Designing a minibinder against N-(5'-phosphoribosyl)anthranilate isomerase

The binder covers a mostly helical surface of N-(5'-phosphoribosyl)anthranilate isomerase from Sinorhizobium fredii. One target helix is rich in aspartate and glutamate, while another presents leucine, alanine and isoleucine beside a short loop. The binder has 65 residues, with an N-terminal loop and three helices.

Target sequence: MKMDVKICGLKTAEAVEHAVSLGASHTGFIFFPKSPRNIEPDDAGRLAERIRGRAKIVAVTVDADNDDLDEIVSALKPDILQLHGGEDPERVLTVKAIYGLPVMKALSIREASDLDRIDPYLGIVDRFLFDAKPPAGSELPGGNGVSFDWRLLDALDGSVDYMLSGGLNAENIGEALALTGARAVDTSSGVESAPGVKDLKLMDAFFDAVRRAEAVRPRSGSKT

Starting binder sequence: RRRRFTREERRARAAKFGAVTREEMLAAIERMGALWEAQKGRGSEEILQKAADAFIEFLNDQLAL

In silico complex, binder last:
């Protein structure tokens, strides 16, 4: 089964084109001024037009209000809104009503009890994204280069649709996919030479590692 | 959460980014109704009420433009 692969934090035409040429299913654009991966809405819109129709365009925000989302959605015309802050289920519902877009909700995971936070979102979000909890003192909810114990996801009901994130890179993705049932993965810092600076060779390595992991996984419809 | 912009500022931004049309507001109302029906009776009444309140605030903001 082919993996969904999201490359997030894209800021340049070179990086965007390279990600899509490697087979990225999703491209992420971050609108959070504190992030080194932050991009202005109009700049992101210009990049998205280069690849529209070849990959899903994801707007990533952190506790954005409607005024912020209006600007972002108008400029980027995303396929998906990724809400990566503390947005509660009622905010997700309201956002879905106002903008008419699928919502992916990021939840920060460190320990098994963090997975209990899924319950109020069931039936409301379109897909979860499981990210590592930020280190103490970080103002960034994601992209900190840290991972969580992927075996914690063993407790999930098999019907929960999620994208695995949190410190994924070419060196650890094989283990992450061996230990989980993930069919979608997300990386940002794991393909960067410095915060916010994509490295094309690291992207190559990441996609190669994902393909190797895919090649050894049971096919869709295998015994479960 | 508190709004960051005054009514005058929102009008300027609507001129720049495009105002929500009547048809777009009606589509949003229809989507809110569908989302409400999908969640009704699932023990999510407080979530639905809060979402409805926020959605009404959105409508009021648009009608004030």
């Amino acid at each position: 089964m082919k993996m969904d692969v999201k490359i997030c934090g894209l800021k340049t035409a070179e990086a965007v084109e390279h990600a899509v040429s490697l087979g990225a299913s999703h491209t992420g654009f971050i609108f959070f001024p504190k992030s080194p991966r932050n991009i202005e809405p109009d700049d992101a819109g210009r990049l998205a037009e280069r690849i529209r129709g070849r990959a899903k365009i994801v707007a990533v925000t952190v506790d954005a209000d409607n005024d912020d989302l209006d600007e972002i959605v108008s400029a980027l015309k995303p396929d998906i809104l990724q809400l990566h802050g503390g947005e509660d289920p009622e905010r997700v519902l309201t956002v879905k009503a106002i903008y008419g877009l699928p919502v992916m909700k990021a939840l920060s995971i460190r320990e098994a009890s963090d997975l209990d936070r899924i319950d109020p979102y069931l039936g409301i979000v379109d897909r979860f994204l499981f990210d590592a909890k930020p280190p103490a003192g970080s103002e960034l909810p994601g992209g900190n280069g840290v991972s969580f114990d992927w075996r914690l996801l063993d407790a999930l009901d098999g019907s929960v649709d999620y994208m695995l994130s949190g410190g994924l890179n070419a060196e650890n993705i094989g283990e992450a996919l061996a230990l989980t049932g993930a069919r979608a993965v997300d990386t940002s810092s794991g393909v960067e030479s410095a915060p916010g600076v994509k490295d094309l060779k690291l992207m190559d390595a990441f996609f190669d590692a994902v393909r190797r992991a895919e090649a050894v996984r049971p096919r869709s419809g295998s015994k479960t | 959460r508190r709004r960051r912009f005054t009514r005058e500022e929102r009008r300027a931004r609507a001129a720049k980014f495009g105002a929500v049309t009547r048809e777009e507001m009606l589509a949003a109302i229809e989507r809110m109704g569908a989302l409400w029906e999908a969640q009704k009776g699932r023990g999510s009444e407080e979530i639905l009420q809060k979402a409805a309140d926020a959605f009404i605030e959105f409508l009021n903001d648009q009608l004030a433009l």

Every structure here, and every gain, loss or tie in binding, is computed rather than measured. Each trial makes one or more mutations in the parent, meaning the best binder so far, and is compared with it. Residues of the target are always marked as such; all others belong to the binder.

1. In helix 1, R13 hydrogen-bonds to the backbone of target D67 and forms a salt bridge with target E71. R31 and M32 in helix 2 and F58 in helix 3 together cover target A97 and I98. Would R13K+R31M+M32G+F58V be expected to raise or lower binding? Lower it, most likely, and by a lot. The variant has no reliable placement on the target, and no one mutation can be blamed.

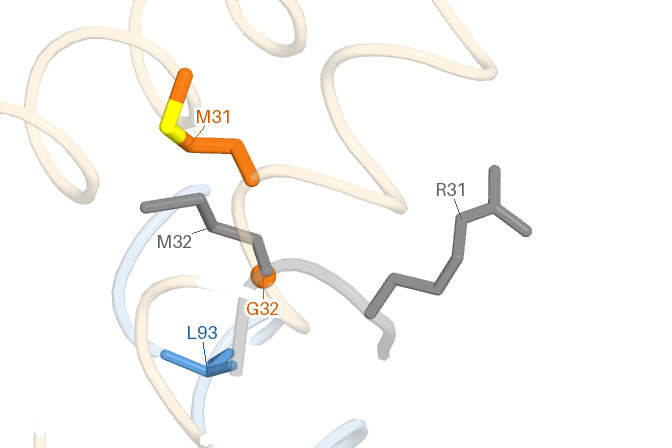
R31M+M32G near target L93, with the parent overlaid on the new pose, old side chains in gray, new ones in orange and the target in blue. Here and below, any dashes link polar atoms that lie close in one sampled model; the text counts only contacts that most of the models share.

2. R13 holds target D67 and E71, while L35 in helix 2 lies against target L93, K96 and A97. Further along, Q39 meets target G123 and I124, and K50 in helix 3 touches target E90. Suppose someone swapped in R13H+L35R+Q39V+K50N: would that be an upgrade? No, a large predicted downgrade. No dependable complex emerges. Putting a charge in the leucine's largely nonpolar seat may contribute, but that mutation is not tested alone.

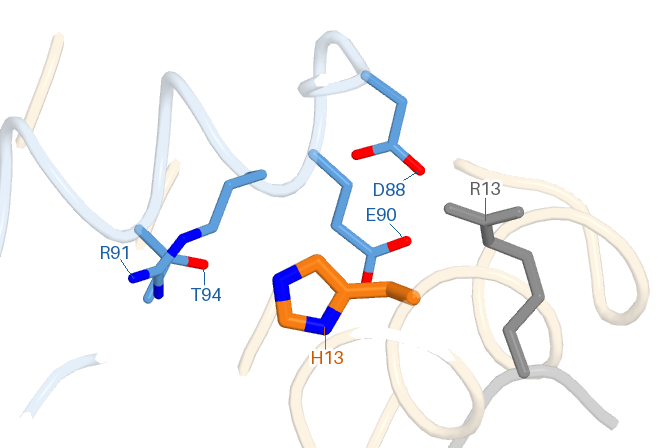
R13H with target D88, E90, R91 and T94, the parent overlaid on the new pose.

3. F5 in the N-terminal loop rests on target D67. In helix 2, A28 only grazes target A97 and I98, where R31 bonds to the backbone and M32 contacts the alanine. Is the F5H+A28L+R31V+M32F variant worse at binding than the parent? Yes, it is predicted to be far worse. Its position becomes uncertain, perhaps through crowding by larger side chains, loss of the arginine's hydrogen bonds, or both.

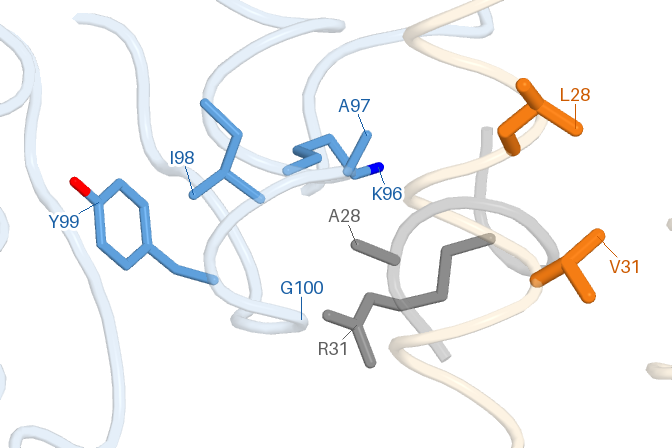
A28L+R31V beside target residues K96 to G100.

4. I47 in helix 3 sits against target P89 and E90. Is there any binding benefit from I47H? None; it is a predicted liability. Histidine still touches target P89 and hydrogen-bonds to target E90, but R13 loses its salt bridge to target E71 and F17 its backbone hydrogen bond to target S74. The ring may shift the binder enough to disturb distant contacts.

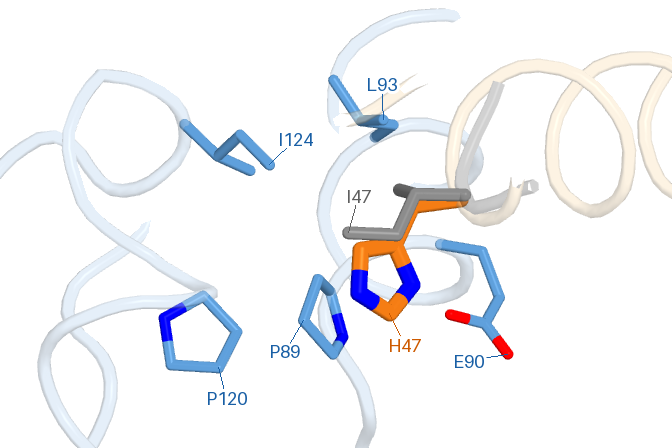
I47H among target P89, E90, L93 and I124.

5. I47 touches target P89 and E90, and F55, also in helix 3, covers target A97 and I98. Would I47T+F55L be expected to raise or lower binding? Neither; it would likely leave binding about unchanged. Threonine, branched like isoleucine, keeps both contacts, whereas leucine only brushes target T94 and I98. F58 gains contact with target N66 and F17 loses its bond to target S74, so small gains and losses may cancel.

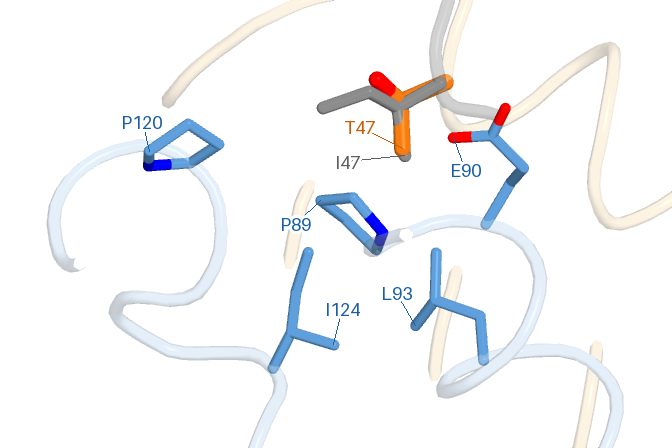
I47T among target P89, E90, L93 and I124.

6. F55 lies over target A97 and I98, and F58, a turn away, shares target I98. Suppose someone swapped in F55L+F58W: would that be an upgrade? Yes, a slight predicted upgrade, and this becomes the parent. L55 again makes little contact, while W58 spans target N66 and I98. The broader ring plausibly helps, although neither mutation is tried alone.

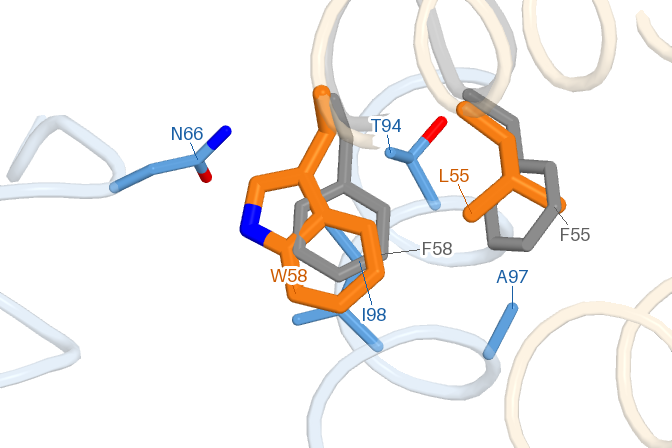
F55L+F58W with target N66, T94, A97 and I98.

7. Along helix 1, R10 and R13 form salt bridges with target D67 and E71 respectively, and F17 lies on target E71 and S74. Q39 bonds to the backbone of target G123. Is R10Y+R13Y+F17T+Q39I worse at binding than the parent? Yes, it is computed to be worse. I39 nestles against target L93 and I124, but the three new helix 1 residues make no lasting contact, and F5 leaves target D67. Releasing the acidic helix probably costs more than I39 returns.

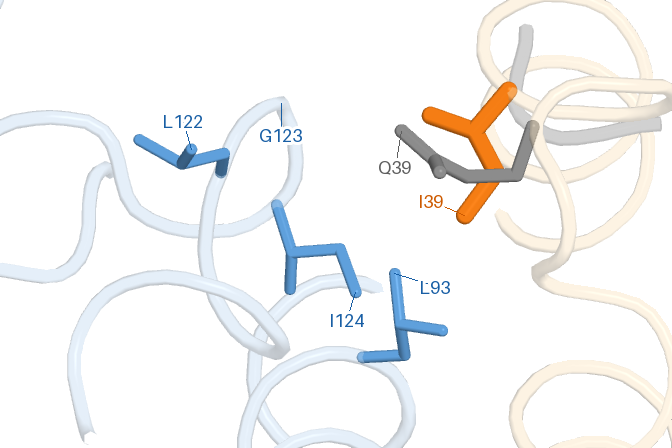
Q39I with target L93, L122, G123 and I124.

8. R13 bonds to the backbone of target D67 and lies along target E71, pairing with its charge. Is there any binding benefit from R13M? No benefit and no harm are predicted, so the parent stays. Methionine still leans on target E71. F17 moves from target E71 to A75, R2 reaches target D68, and W58 hydrogen-bonds to target D70. These additions may offset the lost salt bridge.

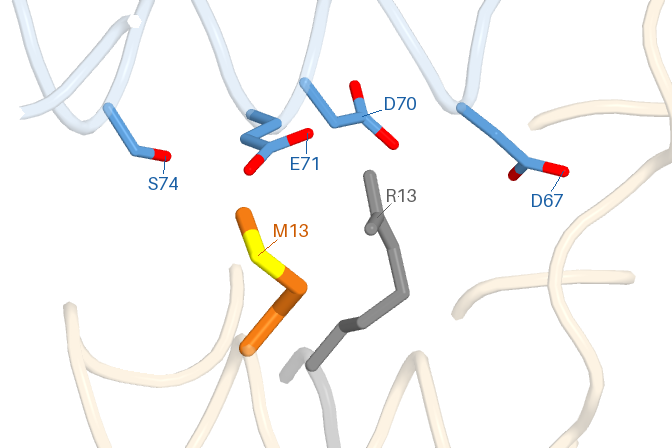
R13M with target D67, D70, E71 and S74.

9. M32 in helix 2 rests against target A97. Relative to the parent, would M32N be expected to raise or lower binding? Lower it sharply, most likely. This one mutation leaves no trustworthy bound arrangement. A short, polar amide is probably a poor substitute for a flexible nonpolar chain next to the alanine's methyl group.

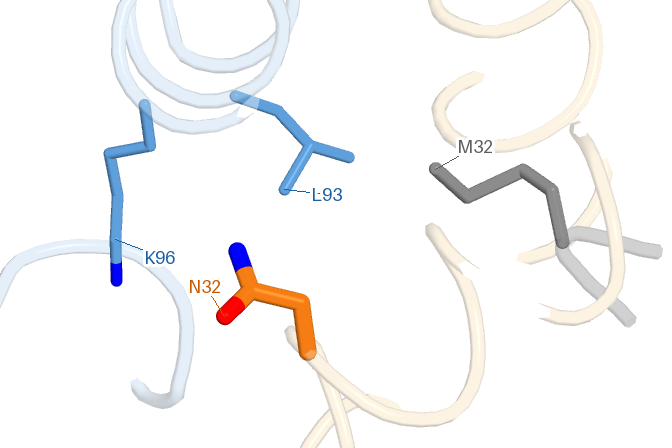
M32N with target L93 and K96, the parent overlaid on the new pose.

10. R13 engages target D67 and E71. In helix 3, I47 touches target P89 and E90, K50 forms a salt bridge with target E90, and A54 meets target T94. Suppose someone swapped in R13M+I47V+K50A+A54G: would that be an upgrade? Yes, a predicted upgrade, and all four are carried forward. M13 stays on target E71, V47 and A50 keep their neighbours without the salt bridge, and G54 skims target N66 and T94. R4 now pairs with target D67, W58 bonds to target D70, and F17 trades target E71 for A75. Since R13M alone is neutral, smaller side chains may let helix 3 settle better, but none can be singled out.

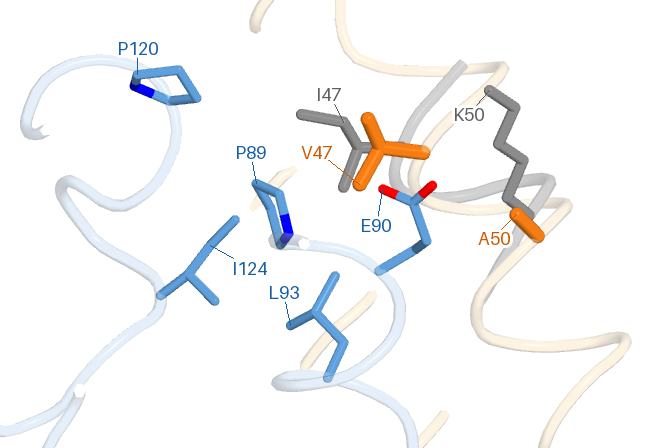
I47V+K50A with target P89, E90, L93 and I124.

11. F5 holds target D67, K16 in helix 1 pairs with target D42, L35 covers target L93, K96 and A97, and G54 lightly meets target N66 and T94. Is F5Y+K16H+L35F+G54T worse at binding than the parent? Yes, it is expected to be much worse. No convincing complex is found. Extra bulk at positions 35 and 54 or a lost charge pair could be responsible.

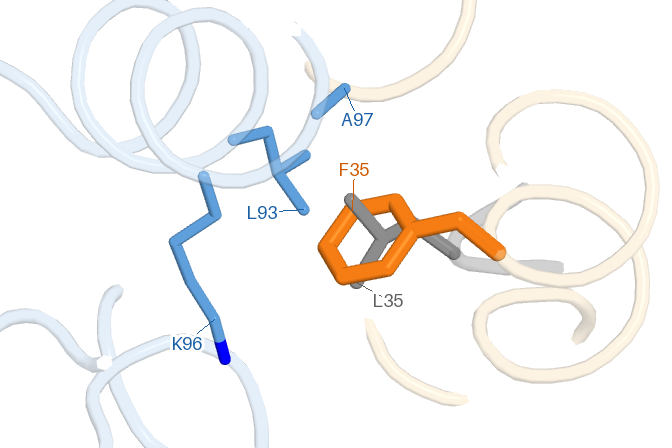
L35F with target L93, K96 and A97.

12. A28, R31 and M32 cluster around target A97 and I98, and Q39 reaches target G123 and I124. Is there any binding benefit from A28Y+R31Y+M32F+Q39N? None; it is a severe predicted liability. The binder cannot be placed with confidence. Three new aromatic rings on one face of helix 2 may be more than this close approach can hold.

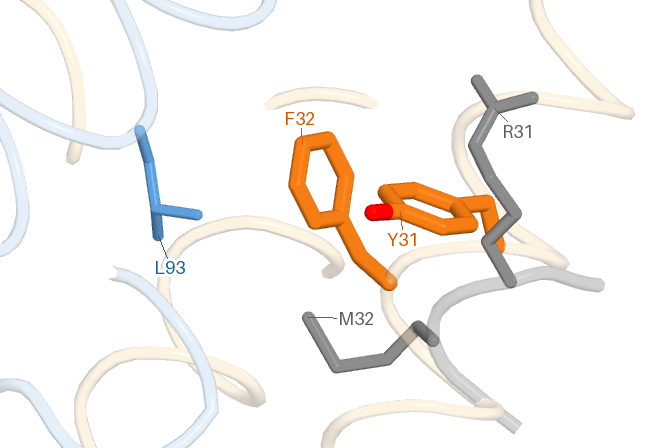
R31Y+M32F near target L93, the parent overlaid on the new pose.

13. F17 in helix 1 now lies against target S74 and A75. Would F17Y be expected to raise or lower binding? Raise it slightly, most likely, and the variant becomes the parent. Tyrosine keeps both contacts and hydrogen-bonds to target D42, while R4 gains a salt bridge to target D65. The hydroxyl seems to add a polar partner without sacrificing the ring's fit.

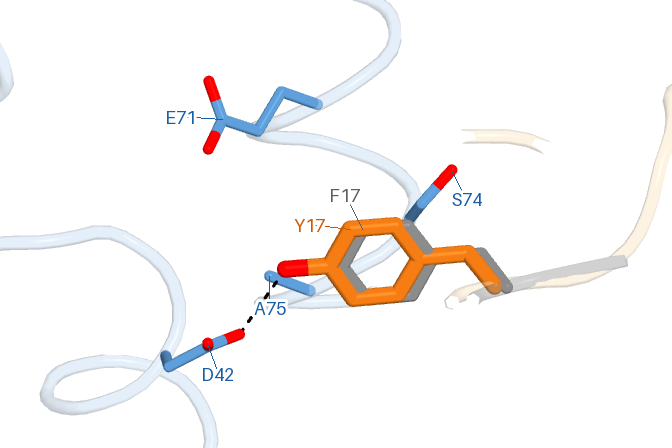
F17Y with target D42, E71, S74 and A75.

14. M13 leans on target E71, and V47 on target P89 and E90. Suppose someone swapped in M13R+V47T: would that be an upgrade? No, the prediction is more of a wash, and neither is kept. R13 forms salt bridges with target D67 and D70, and T47 retains valine's contacts. R1 pairs with target D63, but R4 loses target D65 and D67, suggesting that charge pairs are largely being exchanged.

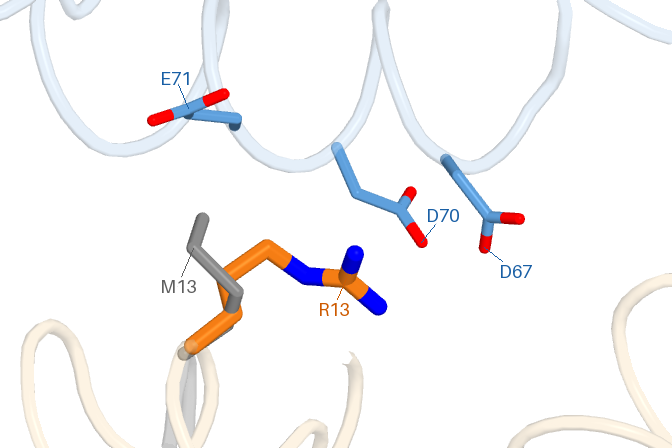
M13R with target D67, D70 and E71.

15. A28 in helix 2 makes only glancing contact with target A97 and I98. Is the A28W variant worse at binding than the parent? Yes, far worse in the prediction. It has no well-defined bound position. A residue with little contact need not have room to grow, and tryptophan probably collides with the target or with the binder's own helices.

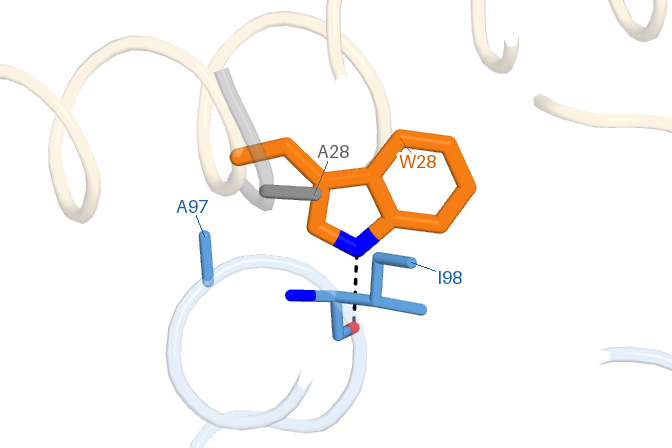
A28W beside target A97 and I98.

16. F5 contacts target D67, K16 pairs with target D42, Q39 holds target G123 and I124, and A50 touches target E90. Is there any binding benefit from F5R+K16R+Q39N+A50K? No predicted benefit and no harm, so the parent stands. R5 adds salt bridges to target D68 and E71, while R16 and K50 keep the existing partners. N39 scarcely reaches the target loop, although R42 bonds to the backbone of target L122, and R4 loses its salt bridges. The changes appear to balance.

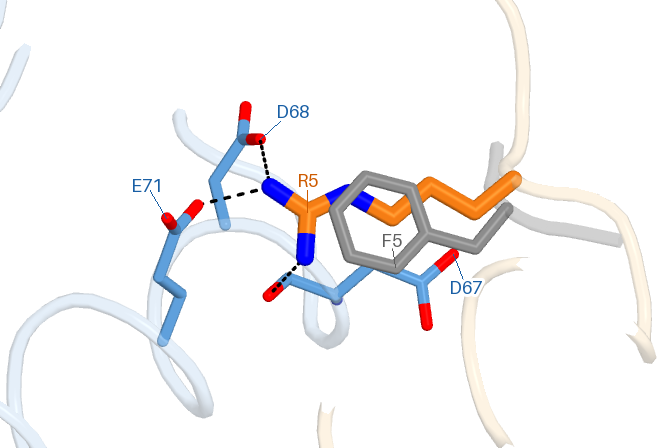
F5R with target D67, D68 and E71.

17. R31 hydrogen-bonds to the backbone of target A97 and I98 and lies against target A97 and G100. Would R31V be expected to raise or lower binding? Lower it greatly, most likely. No reliable docking remains. Arginine probably caps the exposed carbonyls at the end of this target helix, which valine's short, nonpolar side chain cannot do.

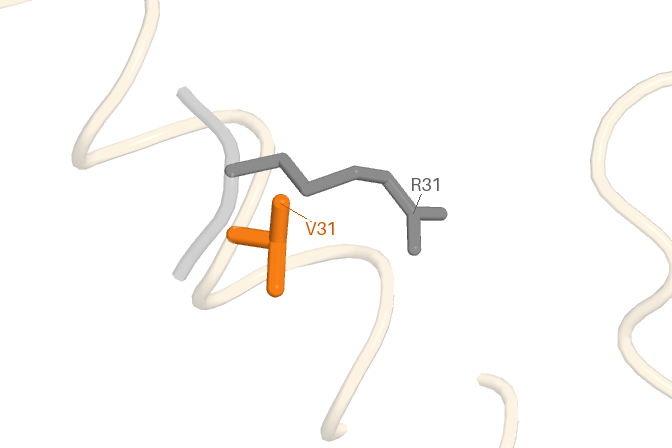
R31V, with the parent overlaid on the new pose.

18. V47 sits against target P89 and E90. Suppose someone swapped in V47T alone: would that be an upgrade? No, predicted binding is comparable, and valine stays. Threonine keeps only target E90. Elsewhere R4 loses target D65, while R2, F5 and R42 pick up contacts. The similar size and branching of the two side chains probably explain the tolerance.

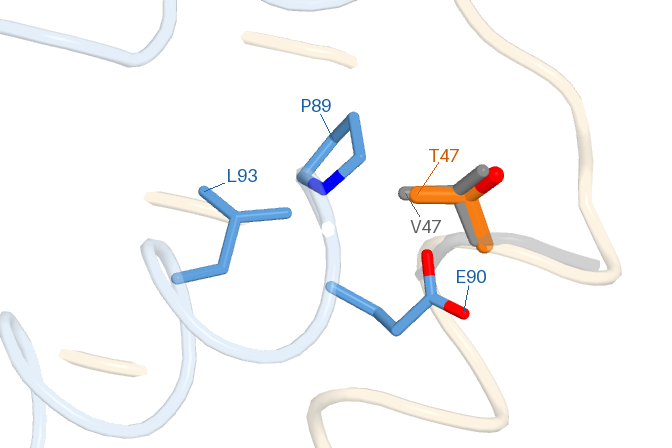
V47T with target P89, E90 and L93.

The best design overall comes from trial 13. It carries R13M+F17Y+I47V+K50A+A54G+F55L+F58W, has a confidently modelled interface, and is predicted to bind far better than the start.

Final binder sequence: RRRRFTREERRAMAAKYGAVTREEMLAAIERMGALWEAQKGRGSEEVLQAAADGLIEWLNDQLAL

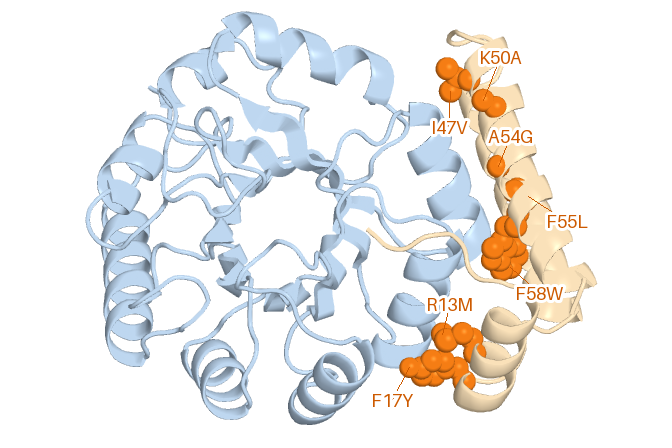
The final complex, with the target in pale blue, the binder in pale orange and side chains that differ from the start as orange spheres.

The predictions favor, above all, a closely fitted helix 2 over target L93 to G100. That means a small residue at binder position 28, arginine at 31 to reach the target backbone, and a flexible nonpolar methionine at 32. A single mutation at any of these (A28W, R31V or M32N) is enough for a large predicted loss. L35 and Q39 extend this face, although they are changed only alongside other residues.

On helix 3, the predictions favor compact side chains facing target P89, E90 and T94. Position 47 accepts isoleucine, valine or threonine but fares worse with histidine, and A50 and G54 are supported only as part of a group. Tryptophan at 58, introduced with L55, links target I98 to target N66 and D70.

Toward the acidic surface, they favor tyrosine at 17, with its ring on target S74 and A75 and a hydrogen bond to target D42. Position 13 takes methionine or arginine. Basic residues such as R4, R10 and K16 complement the target's charge, but further arginines bring no predicted gain. Avoid stripping several helix 1 contacts at once, crowding helix 2 with aromatic rings, or shortening the side chains at 31 and 32.